# Substitutions in a minibinder against a Nitrosotalea UspA domain-containing protein

The target was a UspA domain-containing protein from Nitrosotalea.

Target sequence: MNVGTFSKILVAIDGSEISLKAADYGITMAKKDNAKLVVINILYTPASTFTYTKQAWFDEFLKKAKDEAAEWFNKIKKNATENGVEVKTETAEELYSVPAAIVQYAENENADLIIMGTTGKTGFKRLLLGSVANDVVIHSPIPVMVIKS

Starting minibinder: MTLDFLRELLKMVEEAFDDPIDSFPSDDDEDYGPVMFKNEDGDETMLLFVPSDDIDLLREAYEEVKND

In silico complex, binder last:
Amino acid sequence: MNVGTFSKILVAIDGSEISLKAADYGITMAKKDNAKLVVINILYTPASTFTYTKQAWFDEFLKKAKDEAAEWFNKIKKNATENGVEVKTETAEELYSVPAAIVQYAENENADLIIMGTTGKTGFKRLLLGSVANDVVIHSPIPVMVIKS
Amino acid sequence: MTLDFLRELLKMVEEAFDDPIDSFPSDDDEDYGPVMFKNEDGDETMLLFVPSDDIDLLREAYEEVKND
Repeated sequence: MNVGTFSKILVAIDGSEISLKAADYGITMAKKDNAKLVVINILYTPASTFTYTKQAWFDEFLKKAKDEAAEWFNKIKKNATENGVEVKTETAEELYSVPAAIVQYAENENADLIIMGTTGKTGFKRLLLGSVANDVVIHSPIPVMVIKS
Repeated sequence: MTLDFLRELLKMVEEAFDDPIDSFPSDDDEDYGPVMFKNEDGDETMLLFVPSDDIDLLREAYEEVKND
């Protein structure tokens, strides 16, 4: 029996190139350890957005965001299948805190590891960690692997 | 979190990606203390962080794997 063997790895993506690389890293690690993979996308929709946005624009935003995530998930699922990795994908809407949602989802899934990119779609090229990754690292009760390149 | 788990995590990452463990910032990096991995071109590719309460375990695992 392998001590410290992973059973479930969680990857958080936002469609950025580095986040999609994080998913590829997750597949490679899951294959090596015969672990299950969960890939999540958090759609941040803060309350201020609802207050100032016309309903038609909001509906269009959600549809486009979900359609984009579905395209990312389809590519990830194909790669996972080719590598014999069981994968679950999920998009979740979040009103308050993307980092907290990532950590809570990892806890709810009983994940052993979180994998994510260094920066998200709003990324700052000079930062070592983006604000979401930094906050996940600070608050996570489990190891976090941050992908730089 | 156990020493064995972190040791196996570090070994598995090295074997899966051929990106050897490069460094673990010591006493001067109090906030995160990540284990850093580099590819053959010298680029940092991955950073492994653990909860603050587990940093001493990560350091011990790093020393054991690095010395193997």

All structures and changes in binding reported here were predicted, and none was measured.

## E to T at position 15, E to A at position 44, L to P at position 48

The sequence containing these substitutions was predicted to bind far more loosely than the starting design, and could not be placed reliably on the target. In the starting binder, helix residue E15 and strand residue E44 formed salt bridges with target K32 and K148, while L48 lay against target M145. Neither charge pair could survive, and proline probably distorted the strand that paired with the target's backbone.

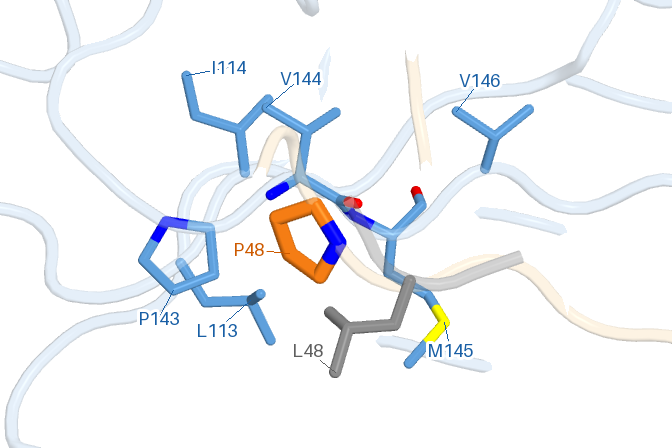
L to P at binder position 48, laid onto the earlier pose near target V144, M145 and V146, with the old side chain gray, the new one orange and target residues blue. Here and below, any dashes link polar atoms that lie close in one sampled model; the text goes by what most predictions agree on, which may be fewer bonds.

## F to E at position 5, L to F at position 48, F to M at position 49

Predicted target engagement fell sharply relative to the running best, leaving no dependable model of the complex. Binder F5, in the first helix, had rested on target F6, D112 and P143, so glutamate may have been repelled by D112. The strand substitutions altered the side chains that had met target M145 (L48) and L129, V137 and V146 (F49).

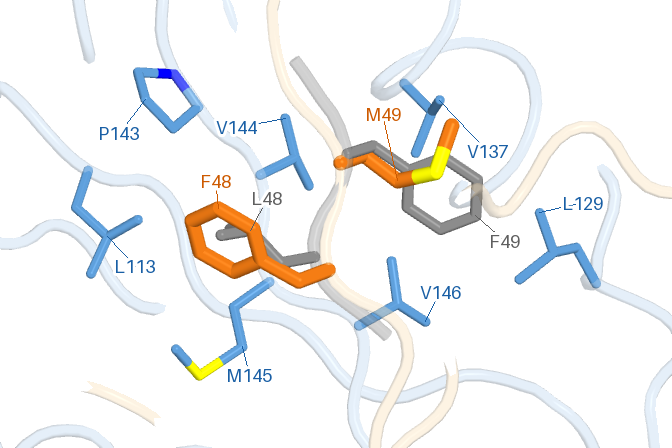
F to M at binder position 49 and L to F at position 48, with target L129, V137, M145 and V146.

## M to L at position 12, A to S at position 16, F to L at position 17, E to I at position 44

The predicted outcome was a gain of affinity, and this variant became the running best. In the binder's helix, L12 kept methionine's contacts with target F6, M29 and K32 and added D33, while S16 settled against target K32. Loop residue L17 retained only target Y25, giving up T28 and M29.

The salt bridges from binder positions 15 and 44 disappeared, but binder T45 gained a backbone hydrogen bond to target S149, and L47 reached target L127. Extended strand pairing may have compensated, although no single substitution could be credited.

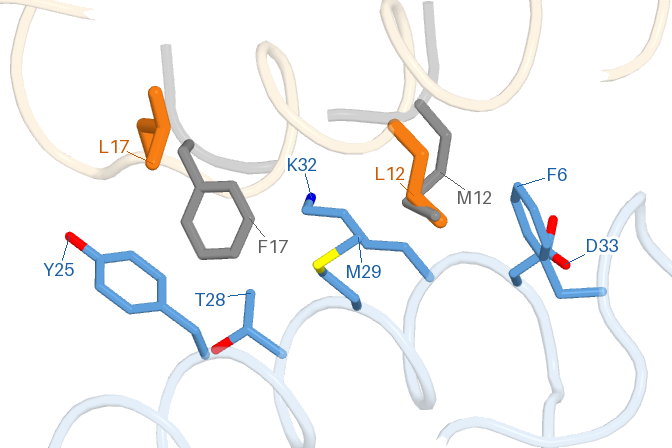
M to L at binder position 12 and F to L at position 17, with target F6, Y25, M29, K32 and D33.

## F to L at position 5, L to F at position 12, V to M at position 13, P to D at position 51

This sequence was expected to bind much more loosely than the running best. Binder L5 lost target D112 and P143, and F12 shifted from target F6, K32 and D33 toward T28 and M145. M13 still touched target M145, whereas D51, just beyond the strand, lost target I142. The larger helix side chains may have displaced the helix from its seat.

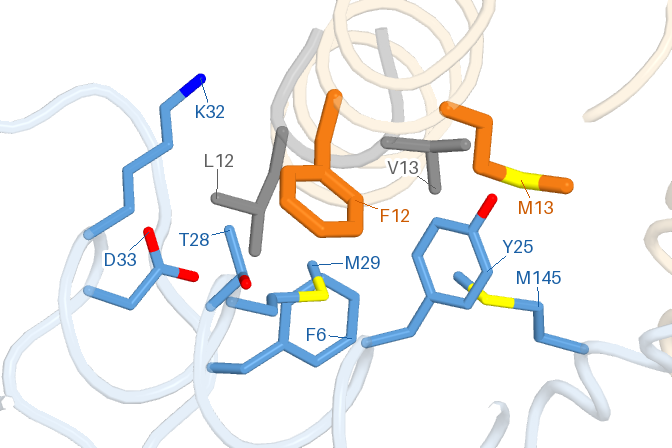
L to F at binder position 12 and V to M at position 13, with target F6, T28, M29 and M145.

## F to R at position 5, S to E at position 23, M to S at position 46

Modelled engagement was reduced relative to the running best. Binder R5 gave up target P143 but stayed on F6, formed a salt bridge with D112 and hydrogen-bonded to the T5 backbone. On the binder's strand, S46 kept target I147 but lost Y25 and M145. Loop position 23 made no lasting contact in either form. This mixture of gains and losses did not identify a cause.

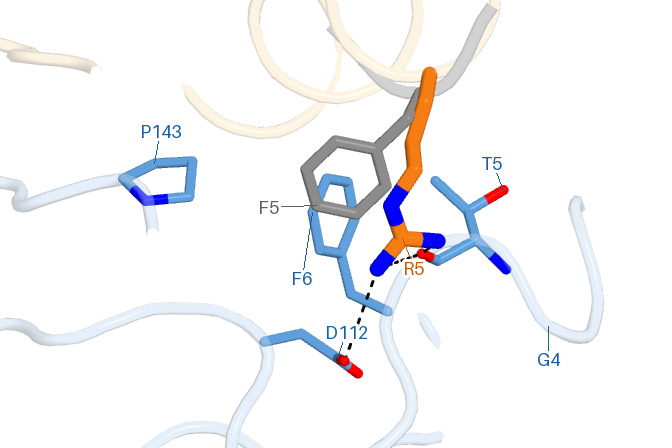
F to R at binder position 5, with target T5, F6, D112 and P143.

## S to Y at position 16, M to I at position 46, F to N at position 49

A large loss of affinity was predicted, and the binding arrangement was uncertain. Binder F49 had occupied a hydrophobic patch formed by target L127, L129, V137 and V146, which a small polar asparagine would probably cover poorly. The variant also added bulk at position 16, near target K32, and branching at position 46, near target M145.

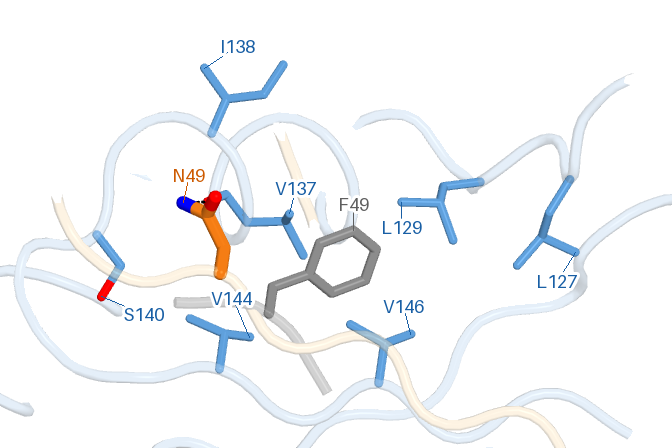
F to N at binder position 49, with target L127, L129, V137 and V146.

## L to G at position 6, S to A at position 16, D to S at position 28

The resulting sequence was predicted to hold the target far less tightly. Binder A16 only grazed target K32, and loop residue S28 lost aspartate's salt bridge with target R126. L6 had scarcely touched the target, yet in this variant binder M1 and F5 both left target P143. Glycine may have destabilized the helix that positioned them.

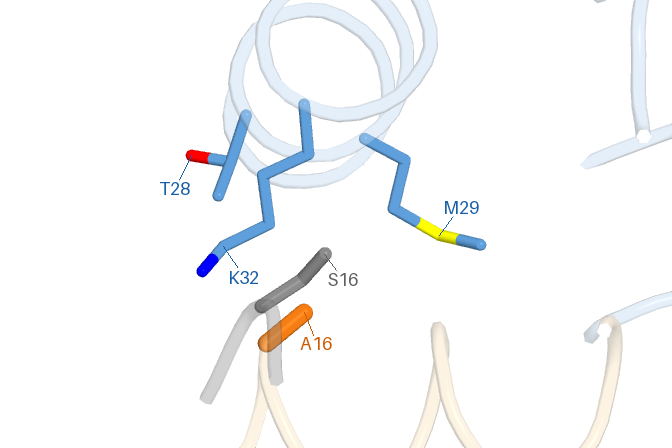
S to A at binder position 16, with target T28, M29 and K32.

## E to H at position 8, L to F at position 9, L to F at position 48

Computed engagement dropped well below that of the running best, despite new contacts. Binder H8 hydrogen-bonded to target D33, and F9 exchanged target P143 for M29 and M145. F48 moved the opposite way, from target M145 to P143, which binder F5 no longer reached. The two added rings may have crowded a surface that leucines had fitted.

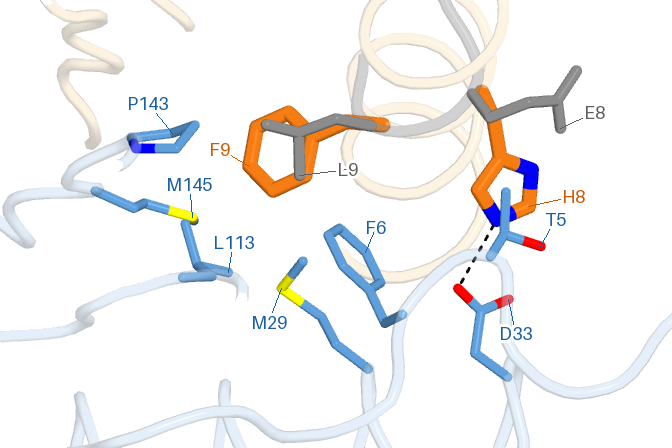
L to F at binder position 9 and E to H at position 8, with target F6, M29, D33 and M145.

## M to F at position 1, E to L at position 8, L to V at position 47

The prediction was a steep loss of affinity, with no trustworthy bound structure. Binder M1 had touched target P143, and E8 target T5. Strand residue L47 had paired with the backbone of target V146 while contacting L127 and K148, a span that the shorter valine might not cover.

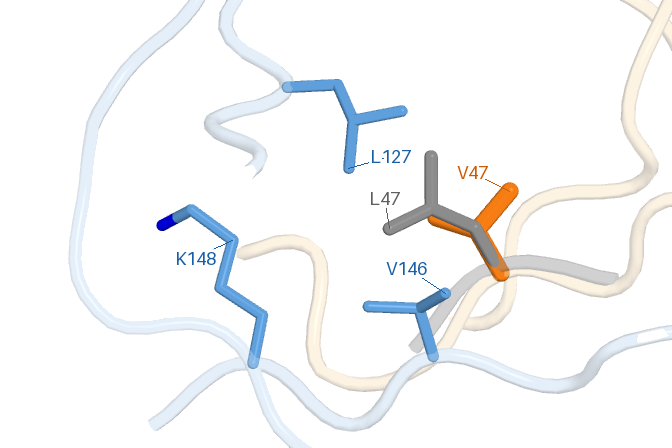
L to V at binder position 47, with target L127, V146 and K148.

## S to E at position 16, I to D at position 44, F to W at position 49, P to S at position 51

This sequence was modelled as binding far more loosely, and its position on the target was unresolved. The new acids could in principle have paired with target K32 and K148, but no benefit was evident. Tryptophan may have been too large for the patch around target V137, while serine removed the proline ring that had rested on target P141 and I142.

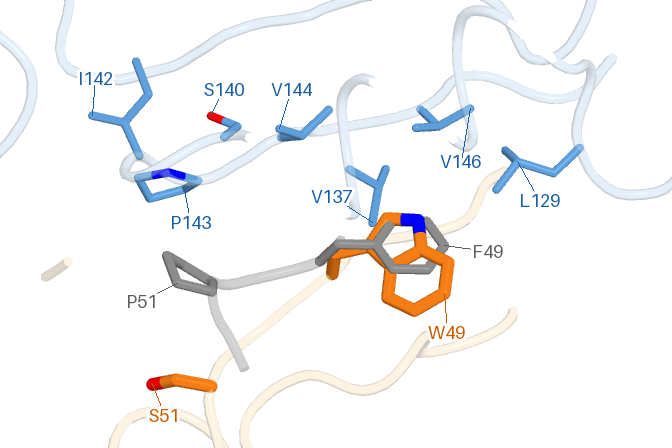
F to W at binder position 49 and P to S at position 51, with target L129, V137, I142 and V146.

## L to F at position 17, L to P at position 47, L to F at position 48

Predicted engagement was greatly reduced, and no convincing complex emerged. Position 17, near target Y25, merely regained its starting residue. The likelier problem lay in the strand: proline lacks the amide hydrogen needed for full pairing with target V146, and F48 added bulk over target M145.

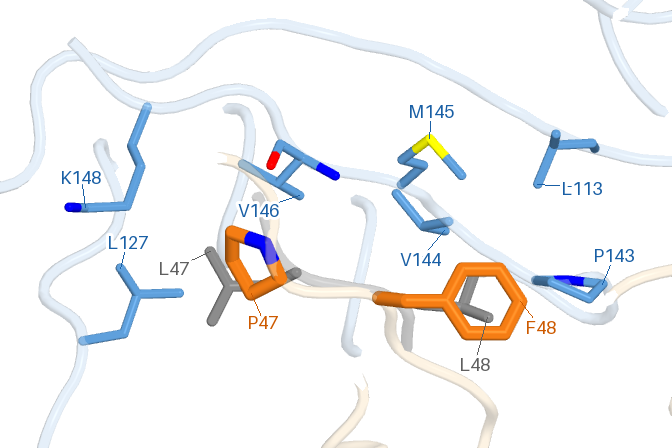
L to P at binder position 47 and L to F at position 48, with target L127, M145 and V146.

## L to I at position 9, V to L at position 13, L to I at position 47

Although the substitutions were conservative, the predicted loss of affinity was large. Binder I9 kept target F6 but lost L113 and P143, while L13 added target M29. I47 preserved backbone pairing with target V146 but lost K148. Side-chain shape, beyond hydrophobicity alone, appeared to matter at these sites.

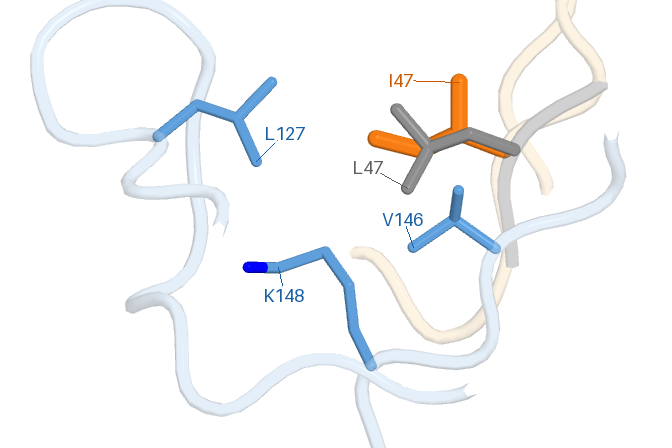
L to I at binder position 47, with target L127, V146 and K148.

## F to R at position 5, D to E at position 27, M to S at position 46

The sequence with these substitutions was predicted to bind more tightly and became the running best. Binder R5 again combined contact with target F6, a hydrogen bond to the T5 backbone and a salt bridge with D112. S46 only brushed the target's strand, while binder V13 and S16 gained target M29 and L17 gained M145, perhaps using space vacated by methionine.

The earlier variant with R5 and S46 had fared worse, yet differed only at loop positions 23 and 27. Neither made steady contact with the target, so the contacts did not explain the reversal.

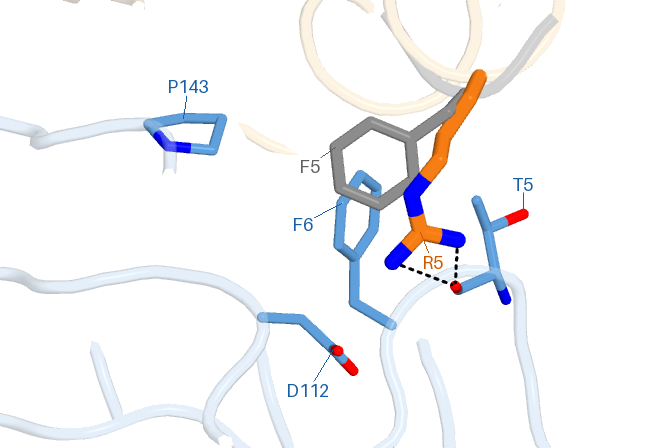
F to R at binder position 5, with target T5, F6, D112 and P143.

## R to E at position 5, E to P at position 8, L to F at position 48, P to D at position 51

Expected engagement fell far below that of the new running best, and no reliable pose was obtained. Binder E5 reversed the charge facing target D112, and P8 probably disrupted the helix beside target T5. The other substitutions replaced side chains that had fitted target M145, P141 and I142.

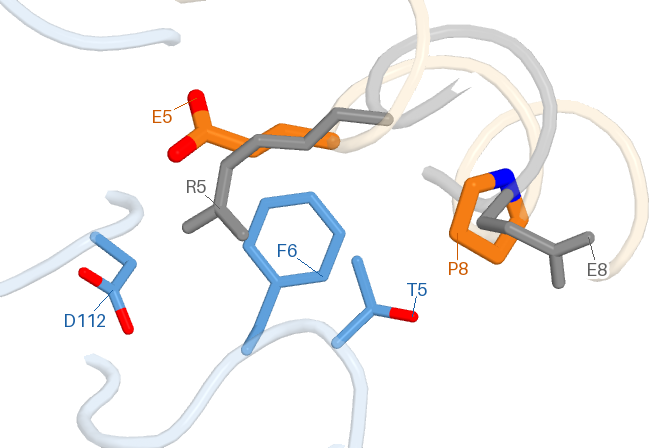
R to E at binder position 5 and E to P at position 8, laid onto the earlier pose near target T5, F6 and D112.

## E to K at position 8, L to F at position 12, L to V at position 47, F to L at position 49

The computed outcome was a severe loss of affinity, without a well-defined complex. Shrinking binder L47 and F49 together may have left target L127, L129 and V137 poorly covered. In the helix, the variant also reversed a charge near target T5 and enlarged the side chain facing target M29, K32 and D33.

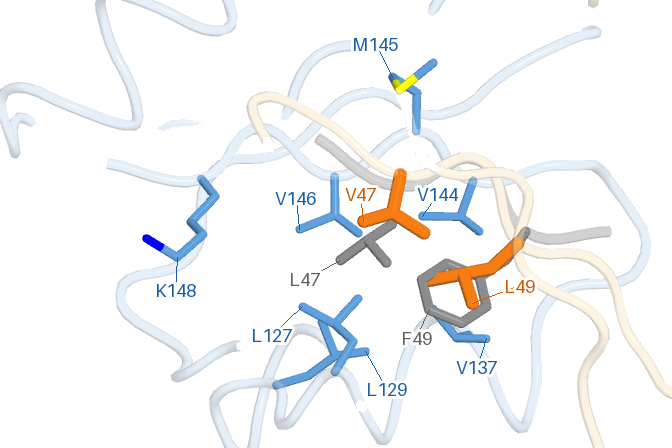
F to L at binder position 49 and L to V at position 47, with target L127, L129, V137 and V146.

## V to I at position 13, L to R at position 47, P to S at position 51

This sequence was predicted to bind more loosely. Binder I13 kept target M29 and M145. R47 maintained strand pairing, reached target L129 and hydrogen-bonded to the L127 backbone. However, S51 lost target I142 and barely met P141, and binder D18 and F37 parted from target Y25 and M145, respectively. These losses may have outweighed arginine's new contacts.

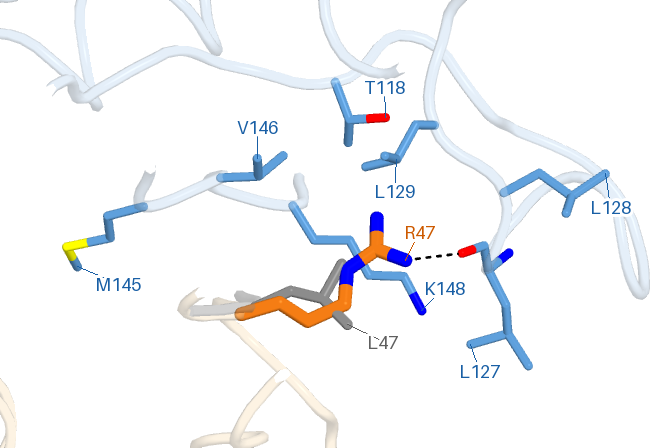
L to R at binder position 47, with target L127, L129 and V146.

## R to Y at position 5, L to Y at position 17, L to F at position 47, F to W at position 49

Modelled engagement was much weaker than that of the running best. Binder Y5 traded the salt bridge with target D112 for a hydrogen bond to its backbone, and Y17 gained target T28 but lost M29 and M145. Strand pairing persisted, yet F47 left target L127, and W49 left L129 and V146. The larger rings apparently fitted this hydrophobic surface less well.

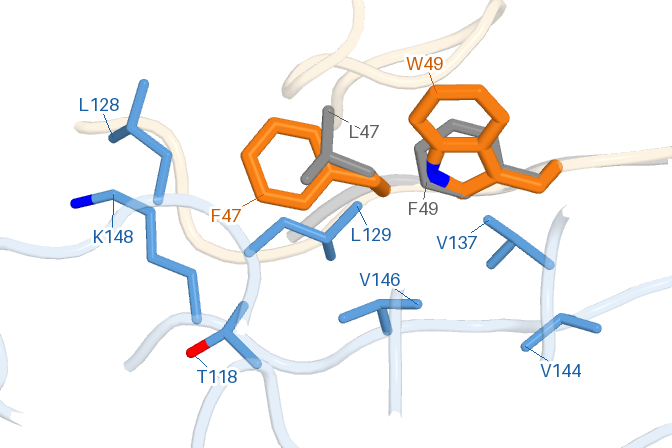
F to W at binder position 49 and L to F at position 47, with target L129, V137, V146 and K148.

## R to K at position 5, E to S at position 8, I to V at position 44, V to I at position 50

A large decline in affinity was predicted. Binder K5 kept the salt bridge with target D112 but lost the hydrogen bond to T5, which S8 also stopped touching. V44 and I50 still met target K148 and P143, although binder L47 lost target L127. Positive charge at position 5 thus seemed insufficient by itself, but these modest changes did not fully explain the decline.

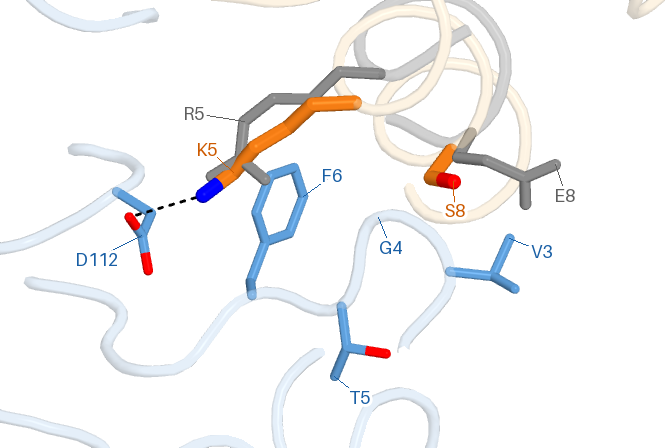
R to K at binder position 5 and E to S at position 8, with target T5, F6 and D112.

## E to A at position 15, S to Y at position 16, L to T at position 17

The sequence carrying these substitutions was expected to bind far more loosely. Binder A15 barely reached target K32, and Y16 exchanged target M29 for Y25. T17 lost target M29 and M145 and only skimmed Y25, while binder D18 lost its side-chain hydrogen bond to Y25. The end of the helix and the following loop probably covered this region less effectively.

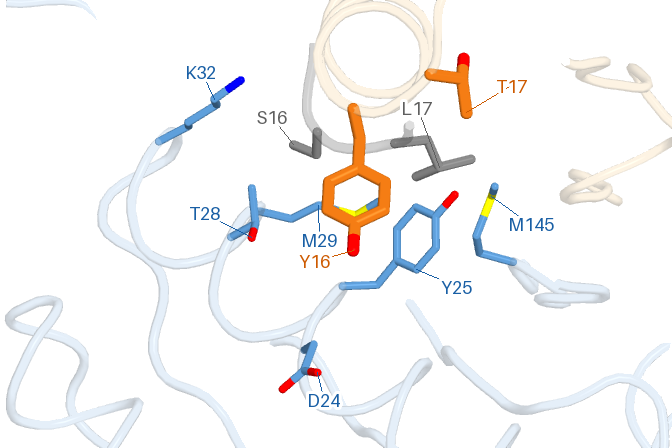
S to Y at binder position 16 and L to T at position 17, with target Y25, T28, M29 and M145.

## The final design and the target's preferences

The best design overall, predicted to bind more tightly than the start through a confidently modelled interface, carried R5, L12, S16, L17, E27, I44 and S46.

Final sequence: MTLDRLRELLKLVEESLDDPIDSFPSEDDEDYGPVMFKNEDGDITSLLFVPSDDIDLLREAYEEVKND

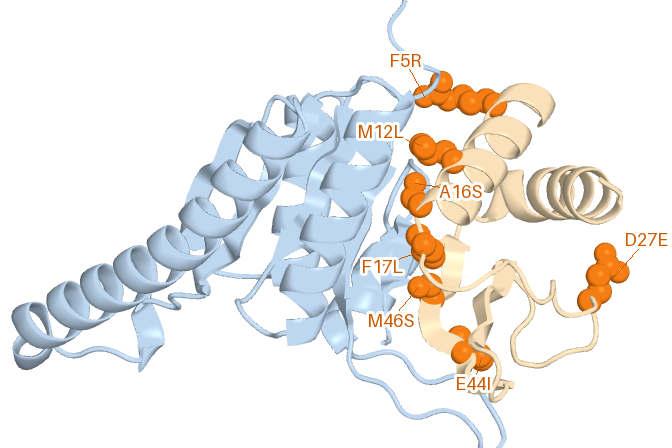
The whole final complex, with the target pale blue, the binder pale orange and side chains differing from the start shown as orange spheres.

Because substitutions were always combined, preferences at individual positions remained inferences. The predictions favored a binder strand paired with target V144, V146, K148 and S149 through the backbones of F49, L47 and T45. Along it, they favored leucine at 47 against target L127, leucine at 48 against M145, and phenylalanine at 49 against L129, V137 and V146. Proline suited position 51, beside target P141 and I142.

In and just after the helix, the predictions favored moderately sized aliphatic residues: L9 against target F6, L113 and P143, with L12, V13 and L17 around target M29. Position 16 suited a small residue such as serine, and position 8 was best left as glutamate beside target T5. Position 5 accommodated phenylalanine or arginine, the latter engaging target T5, F6 and D112 together.

The predictions disfavored proline or glycine within the helix, proline within the pairing strand, glutamate facing target D112, and added aromatic bulk at binder positions 9, 12, 16 and 47 to 49. Even conservative exchanges among the central hydrophobic residues appeared only in variants with weaker predicted binding.